The binder covered a surface of Helicobacter pylori ribulose-phosphate 3-epimerase made largely of loops, where exposed backbone ran alongside hydrophobic side chains. All structures and effects on binding described here were computed, and none was measured.

Target sequence: MKVAPSLLSADFMHLAKEIESVSNADFLHVDVMDGHYVPNLTMGPVVLENVTQMSQVPLDVHLMVENASFFAELFAPLKPQIISIHAENEKHPHRVLQLIKNLGITPGIVLNPHTHEESIKYLLESVGLVLLMSVNPGFGGQKFLDLVLEKCLKVKELIKRYNPSCLLEVDGGVNDKNIFELQQAGVDVVVSGSYIFKSKDRKLAIEGLQNVRQSLA

Starting design, an 84-residue minibinder: MSKGLSEDEQAALFVDWLENDPKGKRIFKELKKQLRKAPKGRKIVYFIASGLNFAFNKKTGKARKASDKEVQKGADEFYKEKNK

A model of the two together, with the target as the first chain:
């Protein structure tokens, strides 16, 4: 299992130290909220400028924004490995995914909990990652929605058929209690925020998610 | 580090950092540009940082900690307006 700590839960006053504390992660997950697609805002790229130069962990940027093209270009100087856009927001999602690819960045597509996986079937060849939200976007601290597990299985079947190299990612309420079921459902990457950053040993928490163990009970 | 501090204490430190620290002030200046672009009629705009919710008053230019209940009420009003 690959693990992507969500920087939304990191102490922004000491971000370089916070990123070092999770340096064994596979990605750093960056949530971008514009106050238009979702009611809340997050910090712009200025908060991350110096951090990307100091970190070997690649960035996984999640755009929760109405103008995905604008924000993709705004974040491109950070050289993220992945930029993901919400399928529900785009009238012409293939155009925006191509723009991200032309920036030299792997495009991703995001589904909210209610959005049917067949809606992205014809986009799968155009993306390197599918992100399934297990919570509604724009809020922290929400409970994991078990319905995402059935959707993971169905999306993984579509990925195997149309783009087998595409990663399946889940965000929202991920912890040691649900990680085994996520792995069994075919999830490749998990996003976790407060579970990791509030841990007494953050690197051990990440290792626990990476090295998934079956419950014996 | 935030260990041993309440959420209220952590939020107060973050607001002080946004207002007084050279890095924090630069970040807050950029955040205020985005907050001013929030939909018309919203006097209070919410943002998330360091795992905490904050309320920004567009009139005063000040930020404070927001409760989960306040943020949920603000979200309900936001989506109600989008559905008009």
């Amino acid at each position: 299992m690959k693990v992507a700590p969500s920087l939304l839960s990191a102490d922004f006053m000491h971000l370089a130290k916070e990123i070092e504390s999770v340096s064994n992660a596979d990605f750093l997950h960056v949530d971008v909220m514009d106050g238009h697609y979702v009611p809340n805002l997050t910090m712009g790229p200025v908060v991350l400028e110096n951090v990307t130069q100091m970190s070997q962990v690649p960035l996984d940027v999640h755009l929760m924004v109405e103008n995905a093209s604008f924000f993709a270009e705004l974040f491109a100087p950070l050289k993220p490995q992945i930029i993901s856009i919400h399928a529900e927001n785009e009238k012409h999602p293939h155009r925006v995914l191509q723009l991200i690819k032309n920036l030299g960045i792997t495009p991703g597509i995001v589904l909210n909990p209610h959005t049917h996986e067949e809606s992205i079937k014809y986009l799968l060849e155009s993306v390197g990652l599918v992100l399934l939200m297990s919570v509604n976007p724009g809020f922290g601290g929400q409970k994991f929605l078990d319905l995402v597990l059935e959707k993971c299985l169905k999306v993984k079947e579509l990925i195997k058929r149309y783009n087998p190299s595409c990663l399946l990612e889940v965000d929202g309420g991920v912890n040691d209690k649900n990680i085994f079921e996520l792995q069994q459902a075919g999830v490749d990457v998990v996003v976790s925020g407060s579970y990791i950053f509030k841990s007494k040993d953050r690197k051990l928490a990440i290792e626990g998610l990476q090295n998934v163990r079956q419950s014996l009970a | 580090m935030s260990k041993g501090l309440s959420e209220d204490e952590q939020a107060a430190l973050f607001v002080d950092w946004l207002e007084n620290d050279p890095k924090g002030k630069r970040i807050f200046k950029e955040l205020k540009k985005q907050l001013r672009k929030a939909p018309k009629g919203r006097k209070i705009v919410y943002f998330i940082a360091s795992g905490l919710n904050f309320a920004f008053n567009k009139k005063t230019g000040k930020a404070r900690k927001a409760s989960d209940k306040e943020v949920q009420k603000g979200a309900d009003e936001f989506y109600k307006e989008k559905n008009k």

In the starting model, Y46 and I48 of the binder's strand formed backbone hydrogen bonds with target L41. Binder helix 1 lay against target F12, M13 and M43, helix 2 ran past target L41, M43 and V46, and helix 3 covered the target's G35 to P39 loop and F139.

The first mutant changed F to L at position 78, in helix 3, where the ring had rested on target G35, H36, V38 and P39. Its predicted binding outlook was negative relative to the starting design. Leucine reached only target P39, suggesting that it was too small to span this loop.

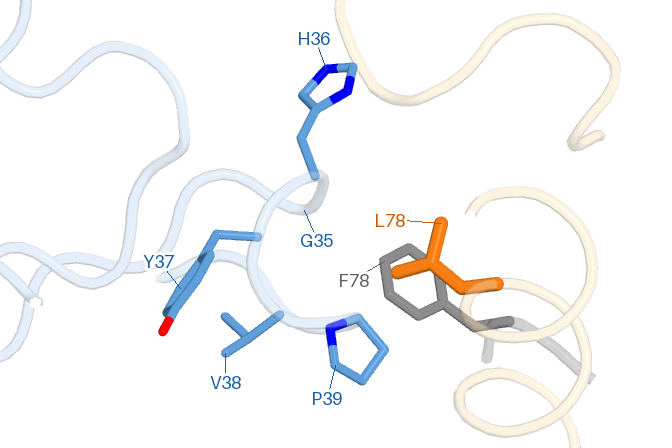
F to L at position 78, with the old side chain in gray, the new one in orange and target G35 to P39 in blue. Dashes in these pictures mark polar contacts in a single prediction; the text goes by what most predictions agree on, which may be fewer bonds.

The next mutant combined R to K at position 26, F to W at position 28 and R to F at position 36, all in helix 2. Only R26 had engaged the target steadily, through a salt bridge to E49. Per the model, the set probably enhanced recognition slightly, and it became the running best. K26 kept the bridge and also met target V46, while W28 and F36 found no steady partner. The gain could not be assigned to any one substitution.

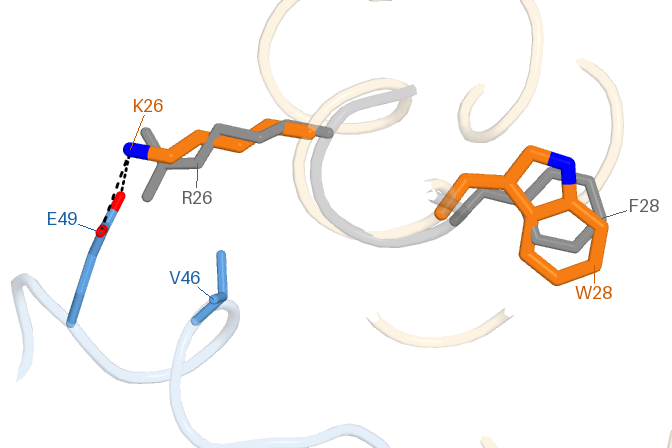
R to K at position 26 and F to W at position 28, with target V46 and E49.

E to S at position 30, in helix 2, came with V to Y at position 45 and I to M at position 48, both in the strand. E30 had touched target V46, V45 had grazed target L41, and the I48 side chain had met target L8, M33 and N40. Against the running best, this was predicted to be a slightly poorer binder. S30 still reached target V46, Y45 made no lasting contact, and M48 kept the backbone pairing but lost target N40. Branched isoleucine may suit the strand better than flexible methionine, although that substitution was not isolated.

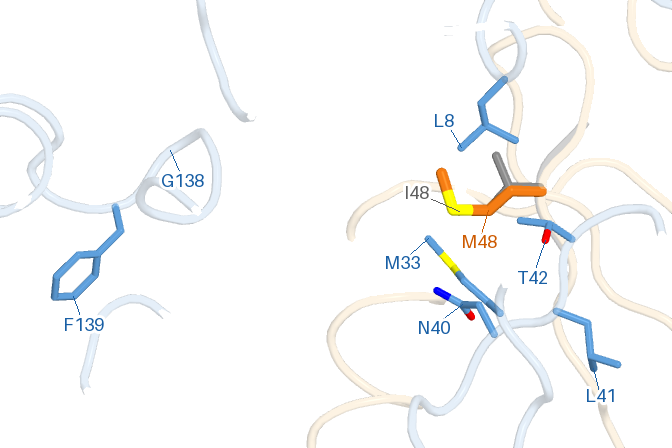
I to M at position 48, with target L8, M33, N40 and L41.

Another mutant carried L to R at position 13, in helix 1, and two loop substitutions, P to S at position 39 and S to N at position 50. L13 had brushed target M13, the proline had leaned on target H36, and S50 had hydrogen-bonded to the target backbone at L8, A10 and F12. Introducing them left predicted affinity about unchanged. R13 remained marginal, S39 lost target H36, and N50 traded the bond to target A10 for contact with D11. Gains and losses may have cancelled, and the set was not kept.

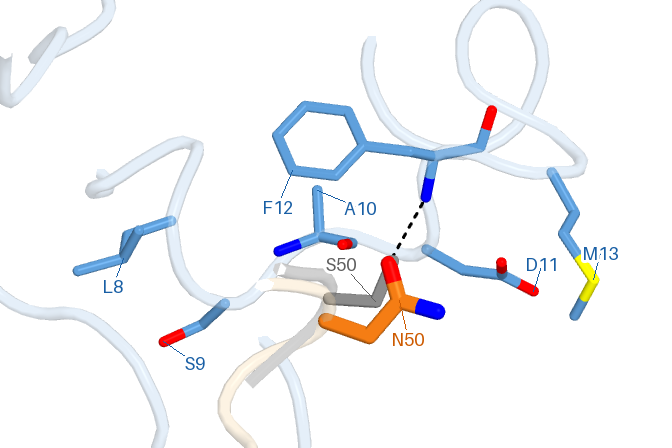
S to N at position 50, with target L8 to M13.

A to S at position 38 altered a loop residue that had only skimmed target H36. The computed outlook was strongly negative, and the binder could no longer be placed reliably on the target. So light a contact did not explain the loss, though the added hydroxyl may have disturbed the binder's own loop.

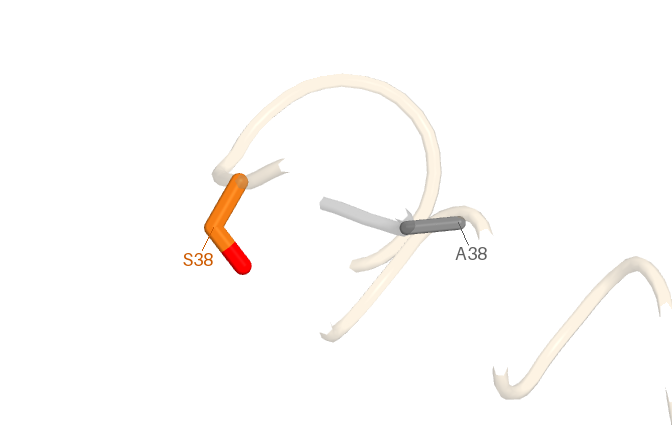
A to S at position 38, with the old binder laid onto the new pose.

A to F at position 75 replaced a helix 3 methyl group that sat against target P39 and F139. According to the model, this probably impaired recognition. The ring touched target P39 and N40 but not F139, and binder F14 lost target M43. The site probably lacked room for so much bulk.

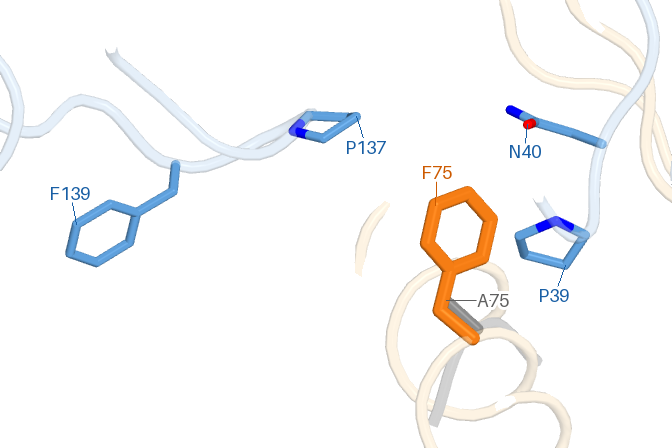
A to F at position 75, with target P39, N40, P137 and F139.

Q to A at position 72 shortened a helix 3 residue in faint contact with target F139. The mutant was predicted to bind about as well as the running best, which was retained. Alanine had no steady partner, implying that the glutamine had contributed little.

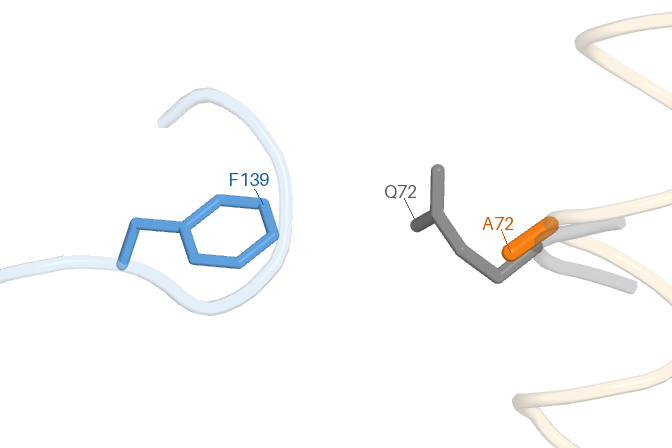
Q to A at position 72, with target F139.

L to F at position 31 enlarged a helix 2 side chain that had lain against target M43. Introducing it increased the modelled affinity, and this mutant became the running best. The ring spread across target L41, T42 and M43, and binder L18 also reached M43. A broad aromatic face probably filled the space beside the paired backbone more completely than leucine had.

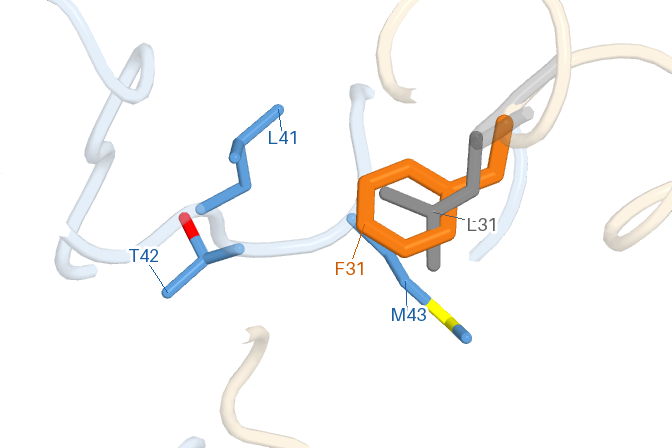
L to F at position 31, with target L41, T42 and M43.

F to T at position 14 affected helix 1, where the ring had contacted target F12, M13 and M43. The predicted outlook for binding was unfavorable. Threonine retained only target F12, and although binder W17 and L18 now met that residue too, a small polar side chain apparently could not cover the hydrophobic patch.

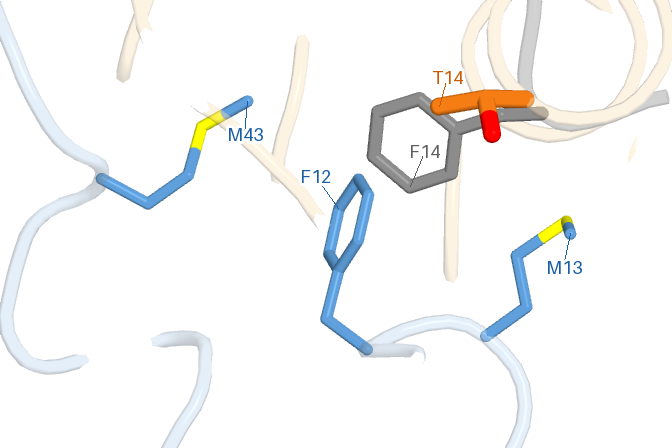
F to T at position 14, with target F12, M13 and M43.

L to K at position 13, I to Q at position 27 and S to N at position 50 were then made together. L13 had been at the edge of target M13, I27 in helix 2 had touched target V46 and V47, and S50 had bonded to the target's backbone. The result was predicted to be a poorer binder than the running best. K13 lay against target M13, Q27 kept both valines, and N50 again exchanged target A10 for D11, while binder F14, L18 and A49 all lost target M43. Since N50 had appeared in a neutral mutant, the polar amide of Q27 against the valines was a plausible, unproven cause.

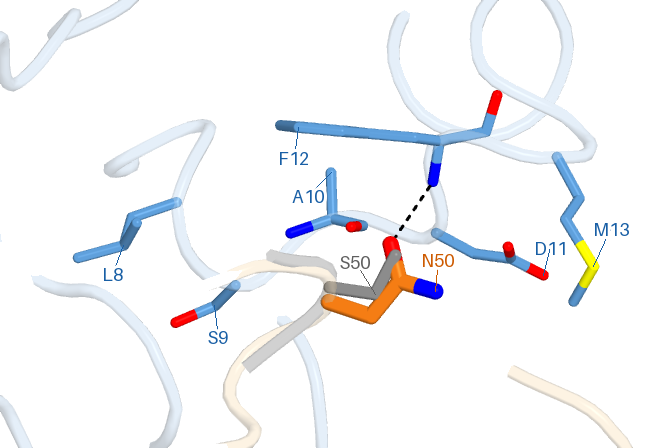
S to N at position 50, with target L8, A10, D11 and F12.

P to L at position 39 replaced the binder's loop proline beside target H36. Introducing leucine left the computed affinity essentially unchanged, and it was not carried forward. Its contact moved to target G35, probably an even exchange of modest nonpolar contacts.

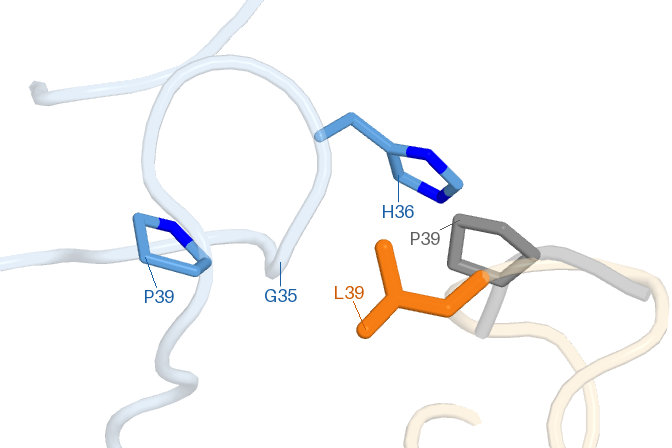
P to L at binder position 39, with target G35, H36 and P39.

M to D at position 1 changed the binder's N terminus, which had lightly touched target E18 and R202. The predicted outlook was neutral, and the running best stood. Aspartate formed no persistent contact, as might be expected of a mobile chain end.

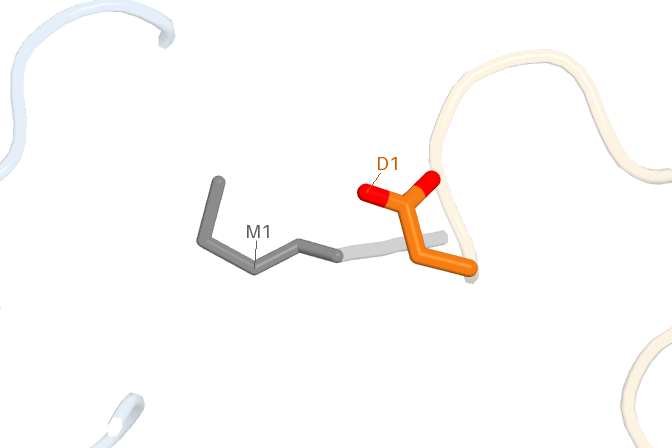
M to D at position 1, with the old binder laid onto the new pose.

F to M at position 78 replaced the helix 3 ring lying over target G35, H36, V38 and P39. Per the model, it probably weakened recognition. Methionine held target V38 and P39 but not G35 or H36, and binder Y79 lost target P39. Together with the leucine result, this suggested that the loop needed the breadth of a ring as well as hydrophobicity.

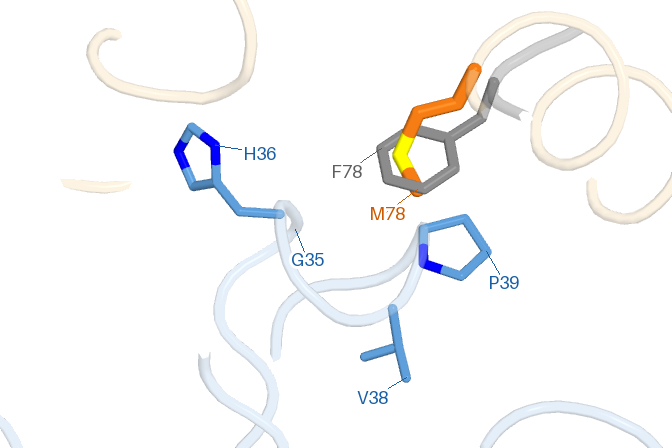
F to M at position 78, with target G35, H36, V38 and P39.

A helix 3 mutant joined E to K at position 77, F to W at position 78 and K to A at position 82. E77 had lacked a steady partner, F78 had covered the same loop, and K82 had bonded to the backbone of target H36 and formed a salt bridge with target E66. Predicted binding was about level with the running best, which stayed in place. W78 contacted target H36 through P39 and hydrogen-bonded to the G35 backbone, whereas K77 and A82 engaged nothing steadily. The larger ring may have offset the loss of K82.

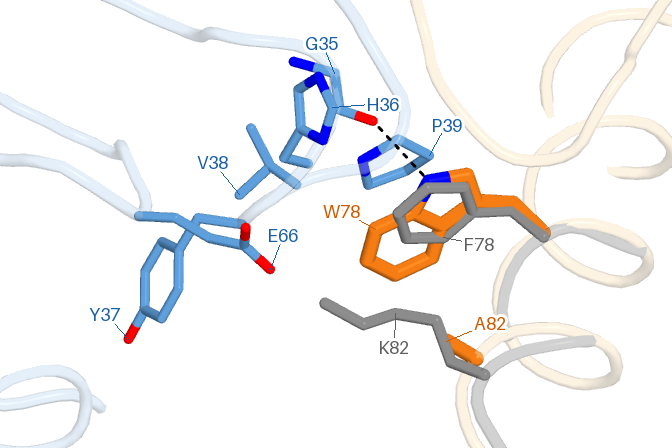
F to W at position 78 and K to A at position 82, with target G35 to P39 and E66.

P to Q at position 39 again replaced the binder proline that rested on target H36. Against the running best, this was predicted to make a better binder, and it was kept. Glutamine hydrogen-bonded to the backbone of target G35 and P39, while binder A38 gained target L41 and binder I27 regained target M43. Leucine had produced those neighboring gains without benefit, so the amide was the likelier cause. Serine, in its earlier combination, had perhaps been too short to reach.

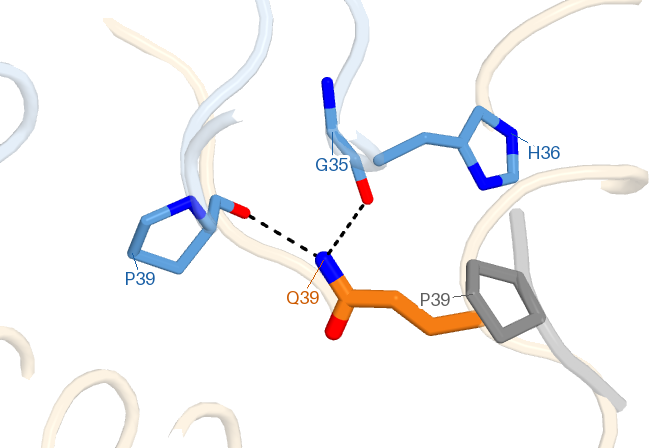
P to Q at binder position 39, with target G35, H36 and P39.

This mutant was the best design overall and was predicted to bind far better than the start. It carried R to K at position 26, F to W at position 28, L to F at position 31, R to F at position 36 and P to Q at position 39.

Final sequence: MSKGLSEDEQAALFVDWLENDPKGKKIWKEFKKQLFKAQKGRKIVYFIASGLNFAFNKKTGKARKASDKEVQKGADEFYKEKNK

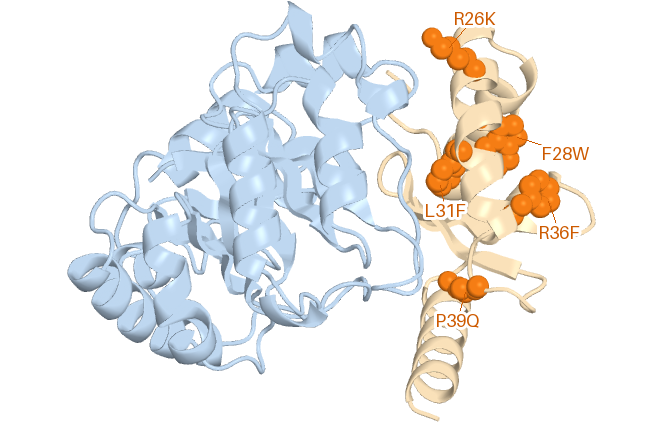
The whole final complex, with the target in pale blue, the binder in pale orange and the side chains that differ from the start as orange spheres.

The predictions favored a binder whose strand paired with target L41 through positions 46 and 48, with hydrophobic side chains around it. Phenylalanine suited position 14, over target F12, M13 and M43, and position 31, over target L41 to M43. Isoleucines at positions 27 and 48 had weaker support, drawn only from combined substitutions. Along the target's G35 to P39 loop, the models preferred an aromatic ring at binder position 78, a small residue at 75 and a glutamine at 39 able to reach the target backbone. Lysines at positions 26 and 82 supplied salt bridges, though each bridge was lost in a mutant of similar predicted affinity, and the substitutions at positions 1 and 72 mattered little. The changes to avoid, by these predictions, were threonine at 14, a non-aromatic side chain at 78, a bulky ring at 75 and, above all, serine in place of alanine at 38.